Engineer: The target is a DUF952 domain-containing protein from Ignavibacteriota, possibly just one domain of it: MIYHIIHKSDWVNTFGKEFYEPSSIVKEGFIHCSPAEKILDSCNNFFKHETGLLILCIDESKVRAEIKWEDLYDTGFNFPHIYGKLNKDAVIKTAEIGTDVNGEFVLPEDIFI

The starting minibinder is: NEEEELEREYGDSDRHRRGGLAFLLEKLRAAGGDPEFLAEVERLLAAPVLEFFERSERMIEEVKARIRELRQ

In silico complex, binder last:
């Protein structure tokens, strides 16, 4: 299972479409994803102070595009990147994510099930 | 409006590239990178989204190259 952070409005804009095609495909060539152990860090590092977020829970075996595990910024950890548009039937579920009183993101209890 | 269009067009890529370059900047600083170059990276990290997008890919590769050179 790999995870992608999206604004709810962007996800709603995909309704009725077979594929999710974020601008990162054009700008970078791929969709940014995180493994389970990094998804909270990704929320806090890249989406600090943002609201209206969903996490897409993606089954890697159902993704039609190529997935490359890469370390673009020499962090010592490989992150999954989807090199192409995401077939939406690979999205097993979505989970809303919000922050606590201190502005730190809190994962839903059942996100990994 | 134009801010919403820039967020839609660049927002996700901008967030990830700024985070990645910021991480690389601190790594280069710890390795003893040239102070004038470190300041140049800091100025780019503060740039508006279009300037950052246009310049960040080359800067990321340059910072990586300098880190590799300092670590032998």
């Amino acid at each position: 299972m790999i995870y992608h952070i999206i604004h709810k409005s962007d996800w709603v804009n995909t309704f009725g479409k077979e594929f999710y095609e974020p601008s990162s495909i054009v700008k970078e060539g791929f969709i940014h994803c995180s493994p389970a152990e990094k998804i909270l860090d990704s929320c806090n590092n890249f989406f600090k102070h943002e609201t209206g977020l969903l996490i897409l829970c993606i089954d890697e075996s159902k993704v039609r595009a190529e997935i490359k595990w890469e370390d673009l910024y020499d962090t010592g950890f490989n992150f999954p990147h989807i090199y192409g548009k995401l077939n939406k039937d690979a999205v097993i579920k979505t989970a809303e994510i919000g922050t606590d009183v201190n502005g730190e993101f809190v994962l839903p209890e059942d996100i990994f099930i | 409006n134009e801010e919403e269009e820039l967020e839609r067009e660049y927002g996700d890529s901008d967030r990830h590239r700024r985070g990645g370059l910021a991480f690389l900047l601190e790594k280069l600083r710890a390795a003893g990178g040239d102070p004038e170059f470190l300041a140049e990276v800091e100025r780019l990290l503060a740039a508006p989204v279009l300037e950052f997008f246009e310049r960040s890919e080359r800067m990321i590769e340059e910072v990586k190259a300098r880190i590799r050179e300092l670590r032998q």

Analyst: Every structure and outcome here comes from computation, and none reflects a measured affinity.

Engineer: If I introduce leucine in place of Tyr10, in the binder's first helix, does binding go down?

Analyst: Yes, predicted binding drops sharply. Tyr10 lies against the target's Lys27, and with leucine the complex has no reliable modelled arrangement. A flat ring probably supports lysine's long chain better than a shorter, branched group.

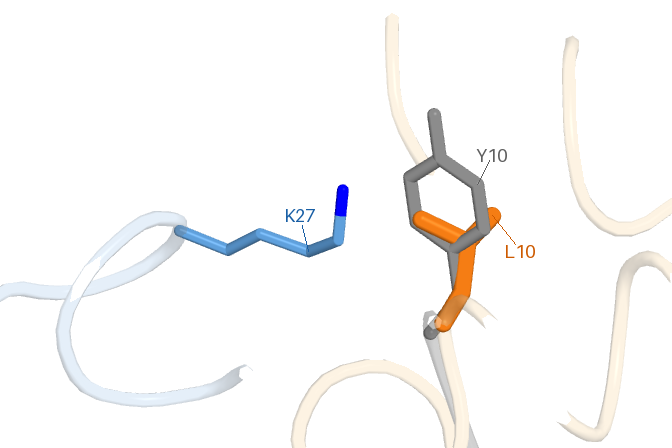
Leucine in place of Tyr10 beside the target's Lys27, with the old side chain gray, the new one orange and target residues blue. Here and below, any dashes link polar atoms that lie close in one sampled model; the text counts only contacts that most of the models share.

Engineer: If you tried alanine in place of Gly20, in the second helix, what would you anticipate?

Analyst: A decline in predicted binding. Gly20 just grazes the target's Tyr73, and alanine leaves the placement uncertain. There may be too little room even for a methyl group.

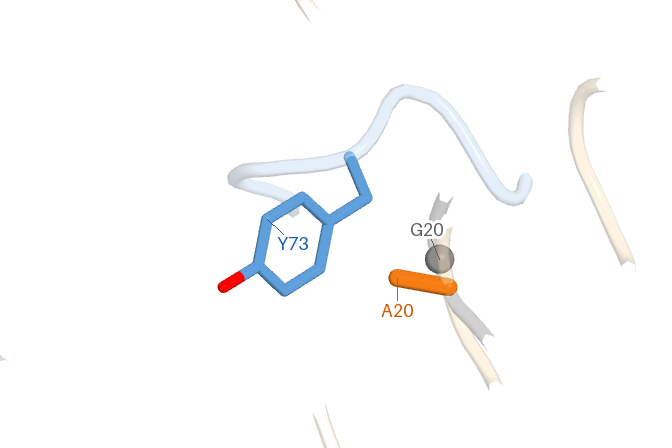
Alanine in place of Gly20, near the target's Tyr73.

Engineer: Suppose arginine stood in place of Leu24, one turn along. Would this be a poorer binder?

Analyst: Yes, a far poorer one, by prediction. Leu24 rests on the target's Tyr73, while the arginine design finds no dependable fit. That ring seems to favor a compact, nonpolar neighbor.

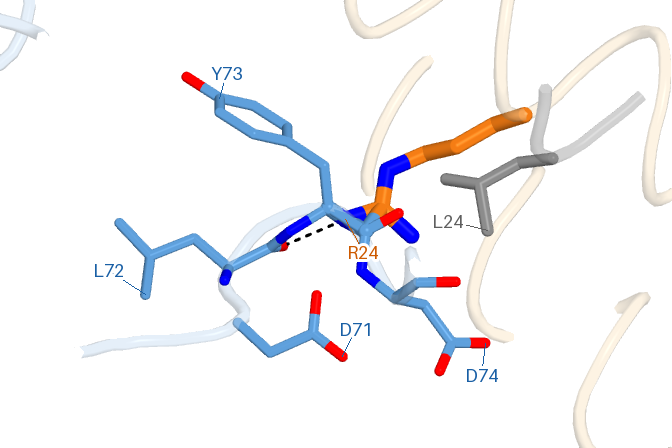
Arginine in place of Leu24, with target residues Asp71 to Asp74.

Engineer: Does arginine in place of Ser13, early in that helix, improve binding?

Analyst: No, it is a large predicted regression. Ser13 nestles against the target's Glu28 and hydrogen-bonds to it. Arginine offers a complementary charge, yet gives no convincing complex, perhaps because it is too bulky.

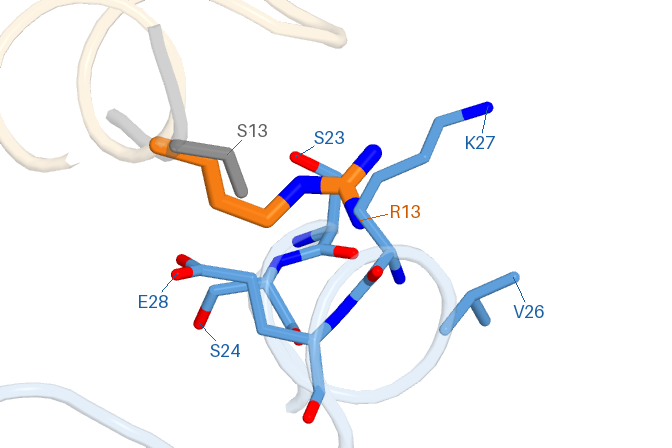
Arginine in place of Ser13, overlaid on the earlier design's pose, near the target's Ser24, Lys27 and Glu28.

Engineer: And if I put aspartate in place of Ser13, does binding go down?

Analyst: Yes, it falls steeply in the prediction, again without a trustworthy arrangement. Aspartate cannot donate serine's hydrogen bond and would likely repel the target's Glu28. Both results suggest a site for a small, neutral donor.

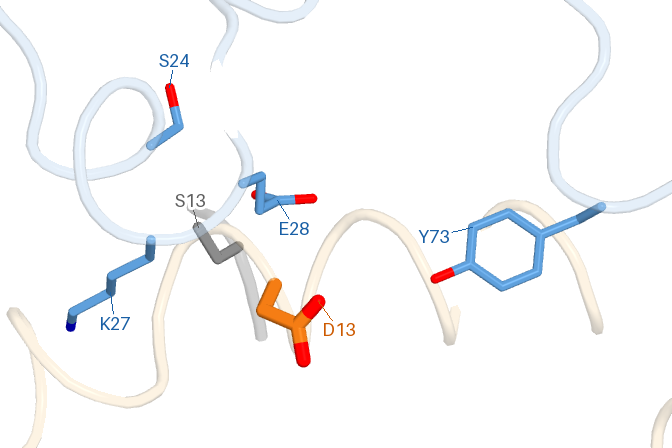
Aspartate in place of Ser13, near the target's Ser24, Lys27 and Glu28.

Engineer: What would you anticipate from glutamate in place of Arg8 together with histidine in place of Gly20?

Analyst: A predicted decline. In the incumbent, the best design so far, Arg8 makes a backbone hydrogen bond with the target's Ser23. The new design docks uncertainly. Crowding at position 20 would fit the alanine result, but either change could be responsible.

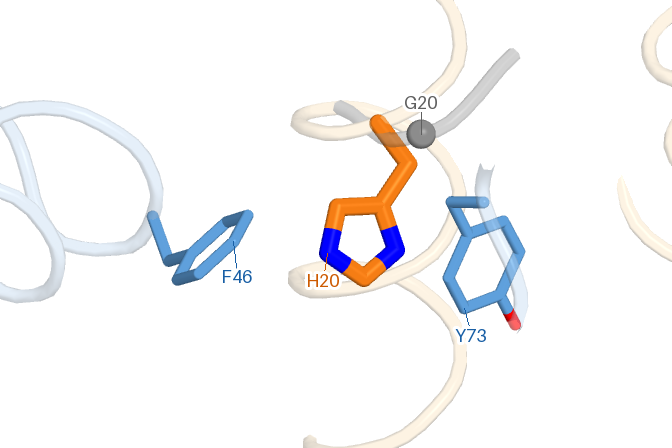
Histidine in place of Gly20, with the target's Phe46 and Tyr73.

Engineer: Suppose the first helix had aspartate in place of Glu7. Would it bind more poorly?

Analyst: No, it is predicted to bind about as well. Glu7 sits near the target's like-charged Glu50, whereas the shorter aspartate has no lasting contact. The binder's Lys27 also loses its salt bridge to the target's Asp74. The incumbent stays.

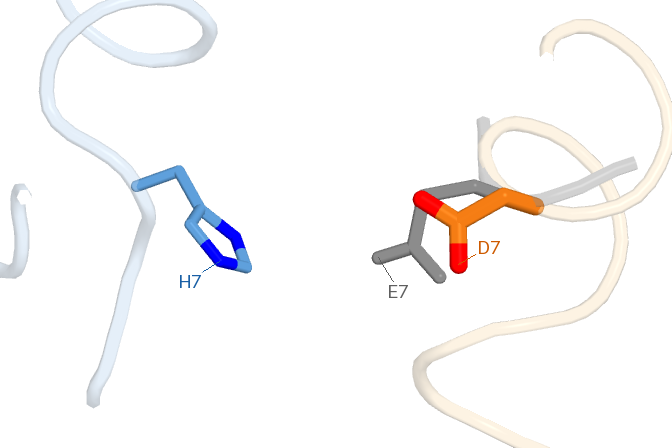
Aspartate in place of Glu7, with the target's His7.

Engineer: Is lysine in place of Glu9, plus tyrosine in place of Phe23, an improvement?

Analyst: No, a predicted regression, with no settled binding position. Glu9 forms a salt bridge with the target's Lys27, and Phe23 leans on its Thr75. Reversing the charge could hurt, as could adding a hydroxyl to the ring; this design cannot separate them.

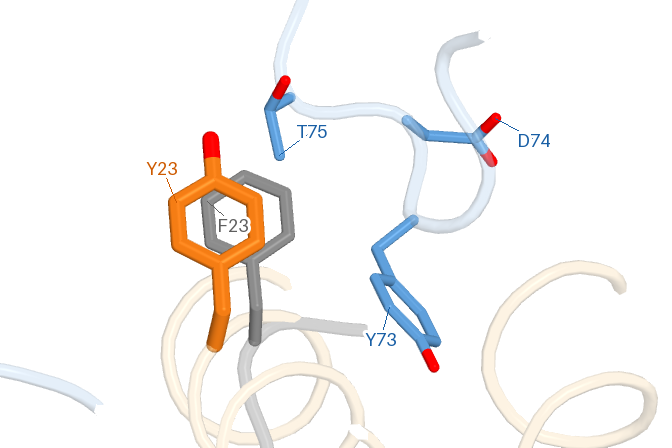
Tyrosine in place of Phe23, with the target's Tyr73, Asp74 and Thr75.

Engineer: If I introduce valine in place of Ile60, in the fourth helix, does binding go down?

Analyst: No, predicted binding holds steady. Valine is one carbon smaller but still reaches the target's Tyr73. Glu9 no longer nestles against the target's Lys27, and the salt bridge to its Asp74 disappears. The change is not kept.

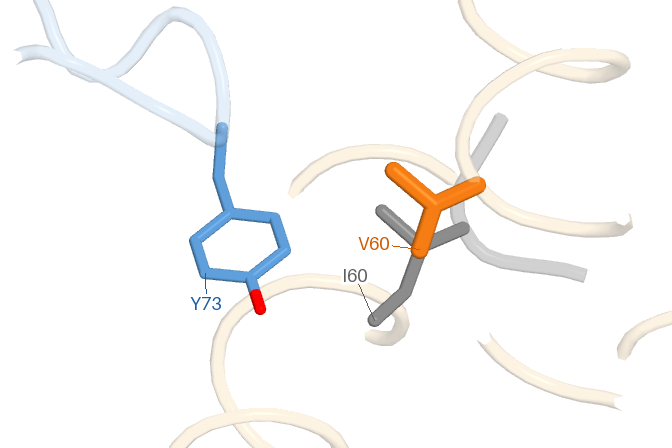
Valine in place of Ile60, beside the target's Tyr73.

Engineer: What would you expect from glutamine in place of His16, in the second helix?

Analyst: Essentially the same predicted binding, so the incumbent stands. Both side chains fit against the target's His32 and Phe46, suggesting a ring is optional. Arg15 gains a hydrogen bond to Phe46's backbone, while the target's Asp74 loses its salt bridge but meets the binder's Lys64.

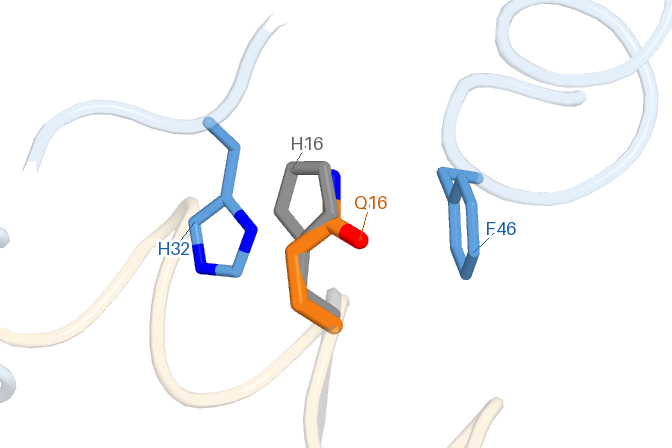
Glutamine in place of His16, with the target's His32 and Phe46.

Engineer: Suppose there were methionine in place of Leu21 and glutamine in place of Lys64. A poorer binder?

Analyst: No, about as good in the prediction, and neither is kept. Methionine gives up leucine's faint touch on the target's Tyr73. Glutamine, in the fourth helix, retains the hydrogen bond to the target's Leu72 backbone and adds one to Asp74. The Asp74 salt bridge vanishes again, and looks dispensable.

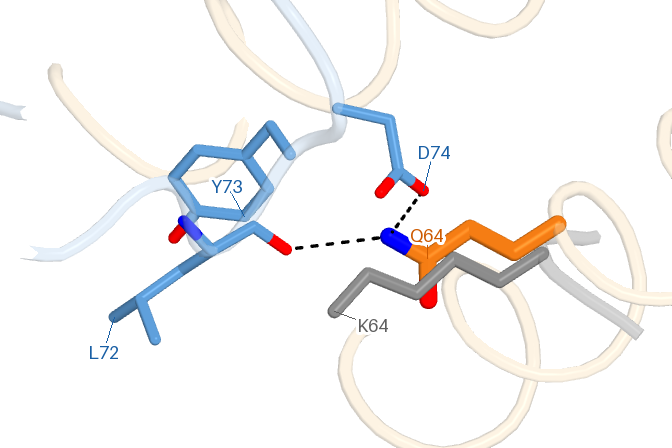
Glutamine in place of Lys64, with the target's Leu72, Tyr73 and Asp74.

Engineer: Does phenylalanine in place of Arg15, in the second helix, improve binding?

Analyst: No, predicted binding is far worse. Arg15 lies along the target's Phe46 and Phe47 and forms a salt bridge with its Glu50. Phenylalanine might suit those rings but cannot pair with the acid, which may explain why no credible complex emerges.

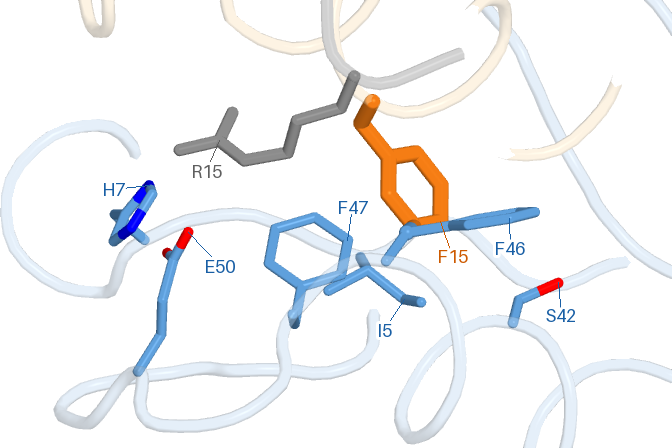
Phenylalanine in place of Arg15, near the target's Phe46, Phe47 and Glu50.

Engineer: If I introduce threonine in place of Asp12, where that helix begins, does binding drop?

Analyst: No, it is expected to stay level. Asp12 only brushes the target's Ser24, His32 and Phe47, and threonine brushes just Phe47. The position seems peripheral, and the incumbent remains.

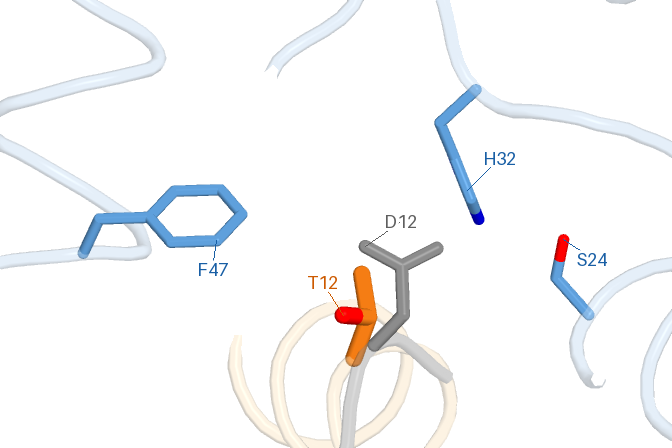
Threonine in place of Asp12, with the target's Ser24, His32 and Phe47.

Engineer: What would you anticipate from phenylalanine in place of Gly19, further along that helix?

Analyst: A predicted improvement, making this the incumbent. Glycine scarcely reaches the target's Phe46, whereas the ring settles against both Asn45 and Phe46, probably covering exposed surface. Arg15 also gains a hydrogen bond to Phe46's backbone.

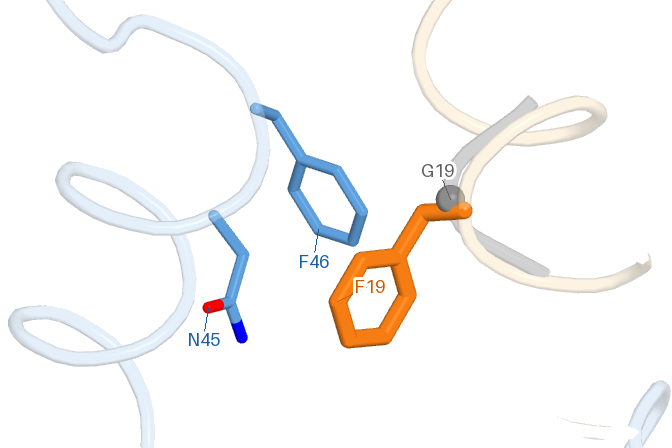
Phenylalanine in place of Gly19, with the target's Asn45 and Phe46.

Engineer: Suppose that design had tryptophan in place of Arg15. Would it be a poorer binder?

Analyst: Yes, much poorer by prediction, and its placement becomes unreliable. Tryptophan can donate a hydrogen bond but, like phenylalanine, has no charge for the target's Glu50. Arginine's flexible reach and positive tip appear to matter.

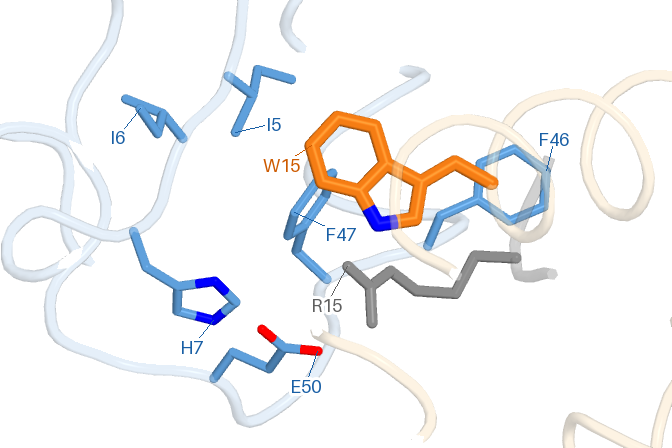
Tryptophan in place of Arg15, near the target's Phe46, Phe47 and Glu50.

Engineer: Is lysine in place of Glu9, on its own, an improvement?

Analyst: No, a large predicted regression. Lysine keeps the backbone hydrogen bond with the target's Ser23 and still touches its Lys27, but the salt bridge becomes a meeting of positive charges. Repulsion is the likely cause. Arg8 also loses its bond to Ser23, and Glu7 no longer sits near the target's Glu50.

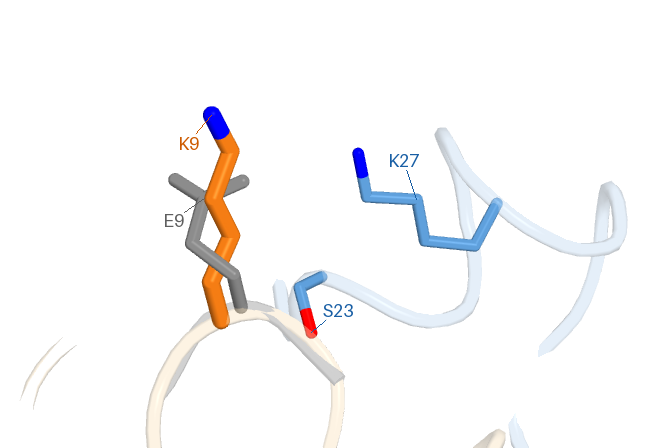
Lysine in place of Glu9, with the target's Ser23 and Lys27.

Engineer: If I introduce tryptophan in place of Phe53, in the fourth helix, does binding go down?

Analyst: No, predicted binding goes up, and this becomes the incumbent. Phenylalanine contacts the target's Lys27, while the larger double ring spans both Lys27 and Glu28, presumably covering more of their carbon chains.

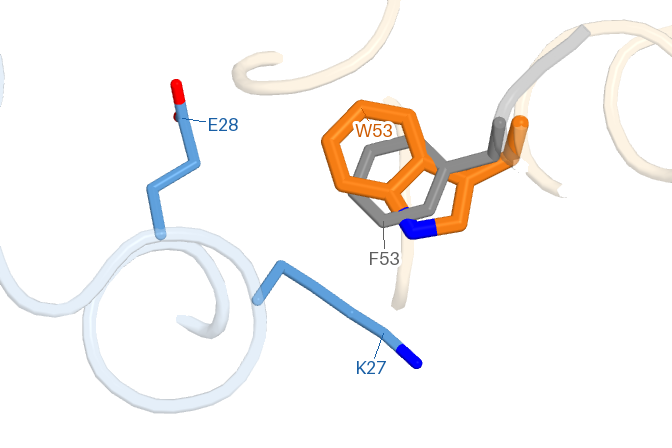
Tryptophan in place of Phe53, with the target's Lys27 and Glu28.

Engineer: What would you expect from isoleucine in place of Asp14, combined with valine in place of Ile60?

Analyst: An improvement in predicted binding, and both are kept. Position 14 has no persistent target contact either way. Valine sits against the target's Tyr73, which the incumbent's Ile60 only skims. Arg8 trades its bond with the target's Ser23 for a salt bridge with Asp10, Arg17 meets Tyr73, and Ser13 replaces Glu9 in pressing against the target's Lys27. Valine alone was neutral in an earlier design, so neither change can take sole credit.

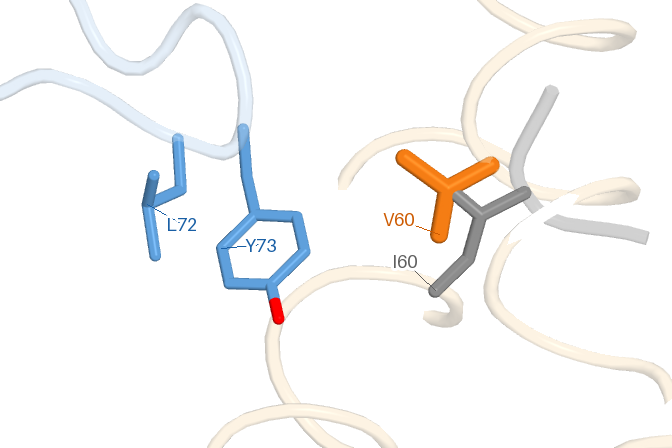
Valine in place of Ile60, with the target's Leu72 and Tyr73.

Engineer: Which design is best overall?

Analyst: That one, carrying Ile14, Phe19, Trp53 and Val60. It is predicted to bind far better than the start, with a confidently modelled interface. Its sequence is: NEEEELEREYGDSIRHRRFGLAFLLEKLRAAGGDPEFLAEVERLLAAPVLEFWERSERMVEEVKARIRELRQ

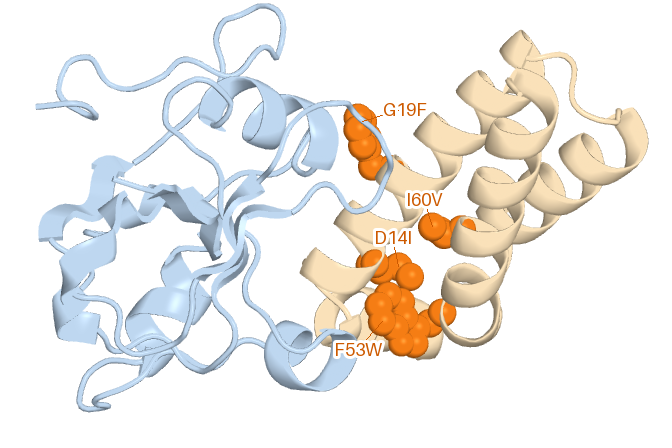
The final complex, with the target pale blue, the binder pale orange and side chains that differ from the start as orange spheres.

Engineer: What does this target want from a binder?

Analyst: Around the target's Lys27 and Glu28, the predictions favor an acid at binder position 9, aromatic rings at 10 and 53, and a small hydrogen-bond donor at 13. Around its Phe46, they favor arginine at 15, reaching Glu50, histidine or glutamine at 16, and phenylalanine at 19. Along its loop from Leu72 to Thr75, they favor nonpolar side chains at 23, 24 and 60, a hydrogen-bond donor at 64, and glycine at 20.

They disfavor lysine at 9, leucine at 10, charge at 13, aromatics at 15, added bulk at 20 and arginine at 24.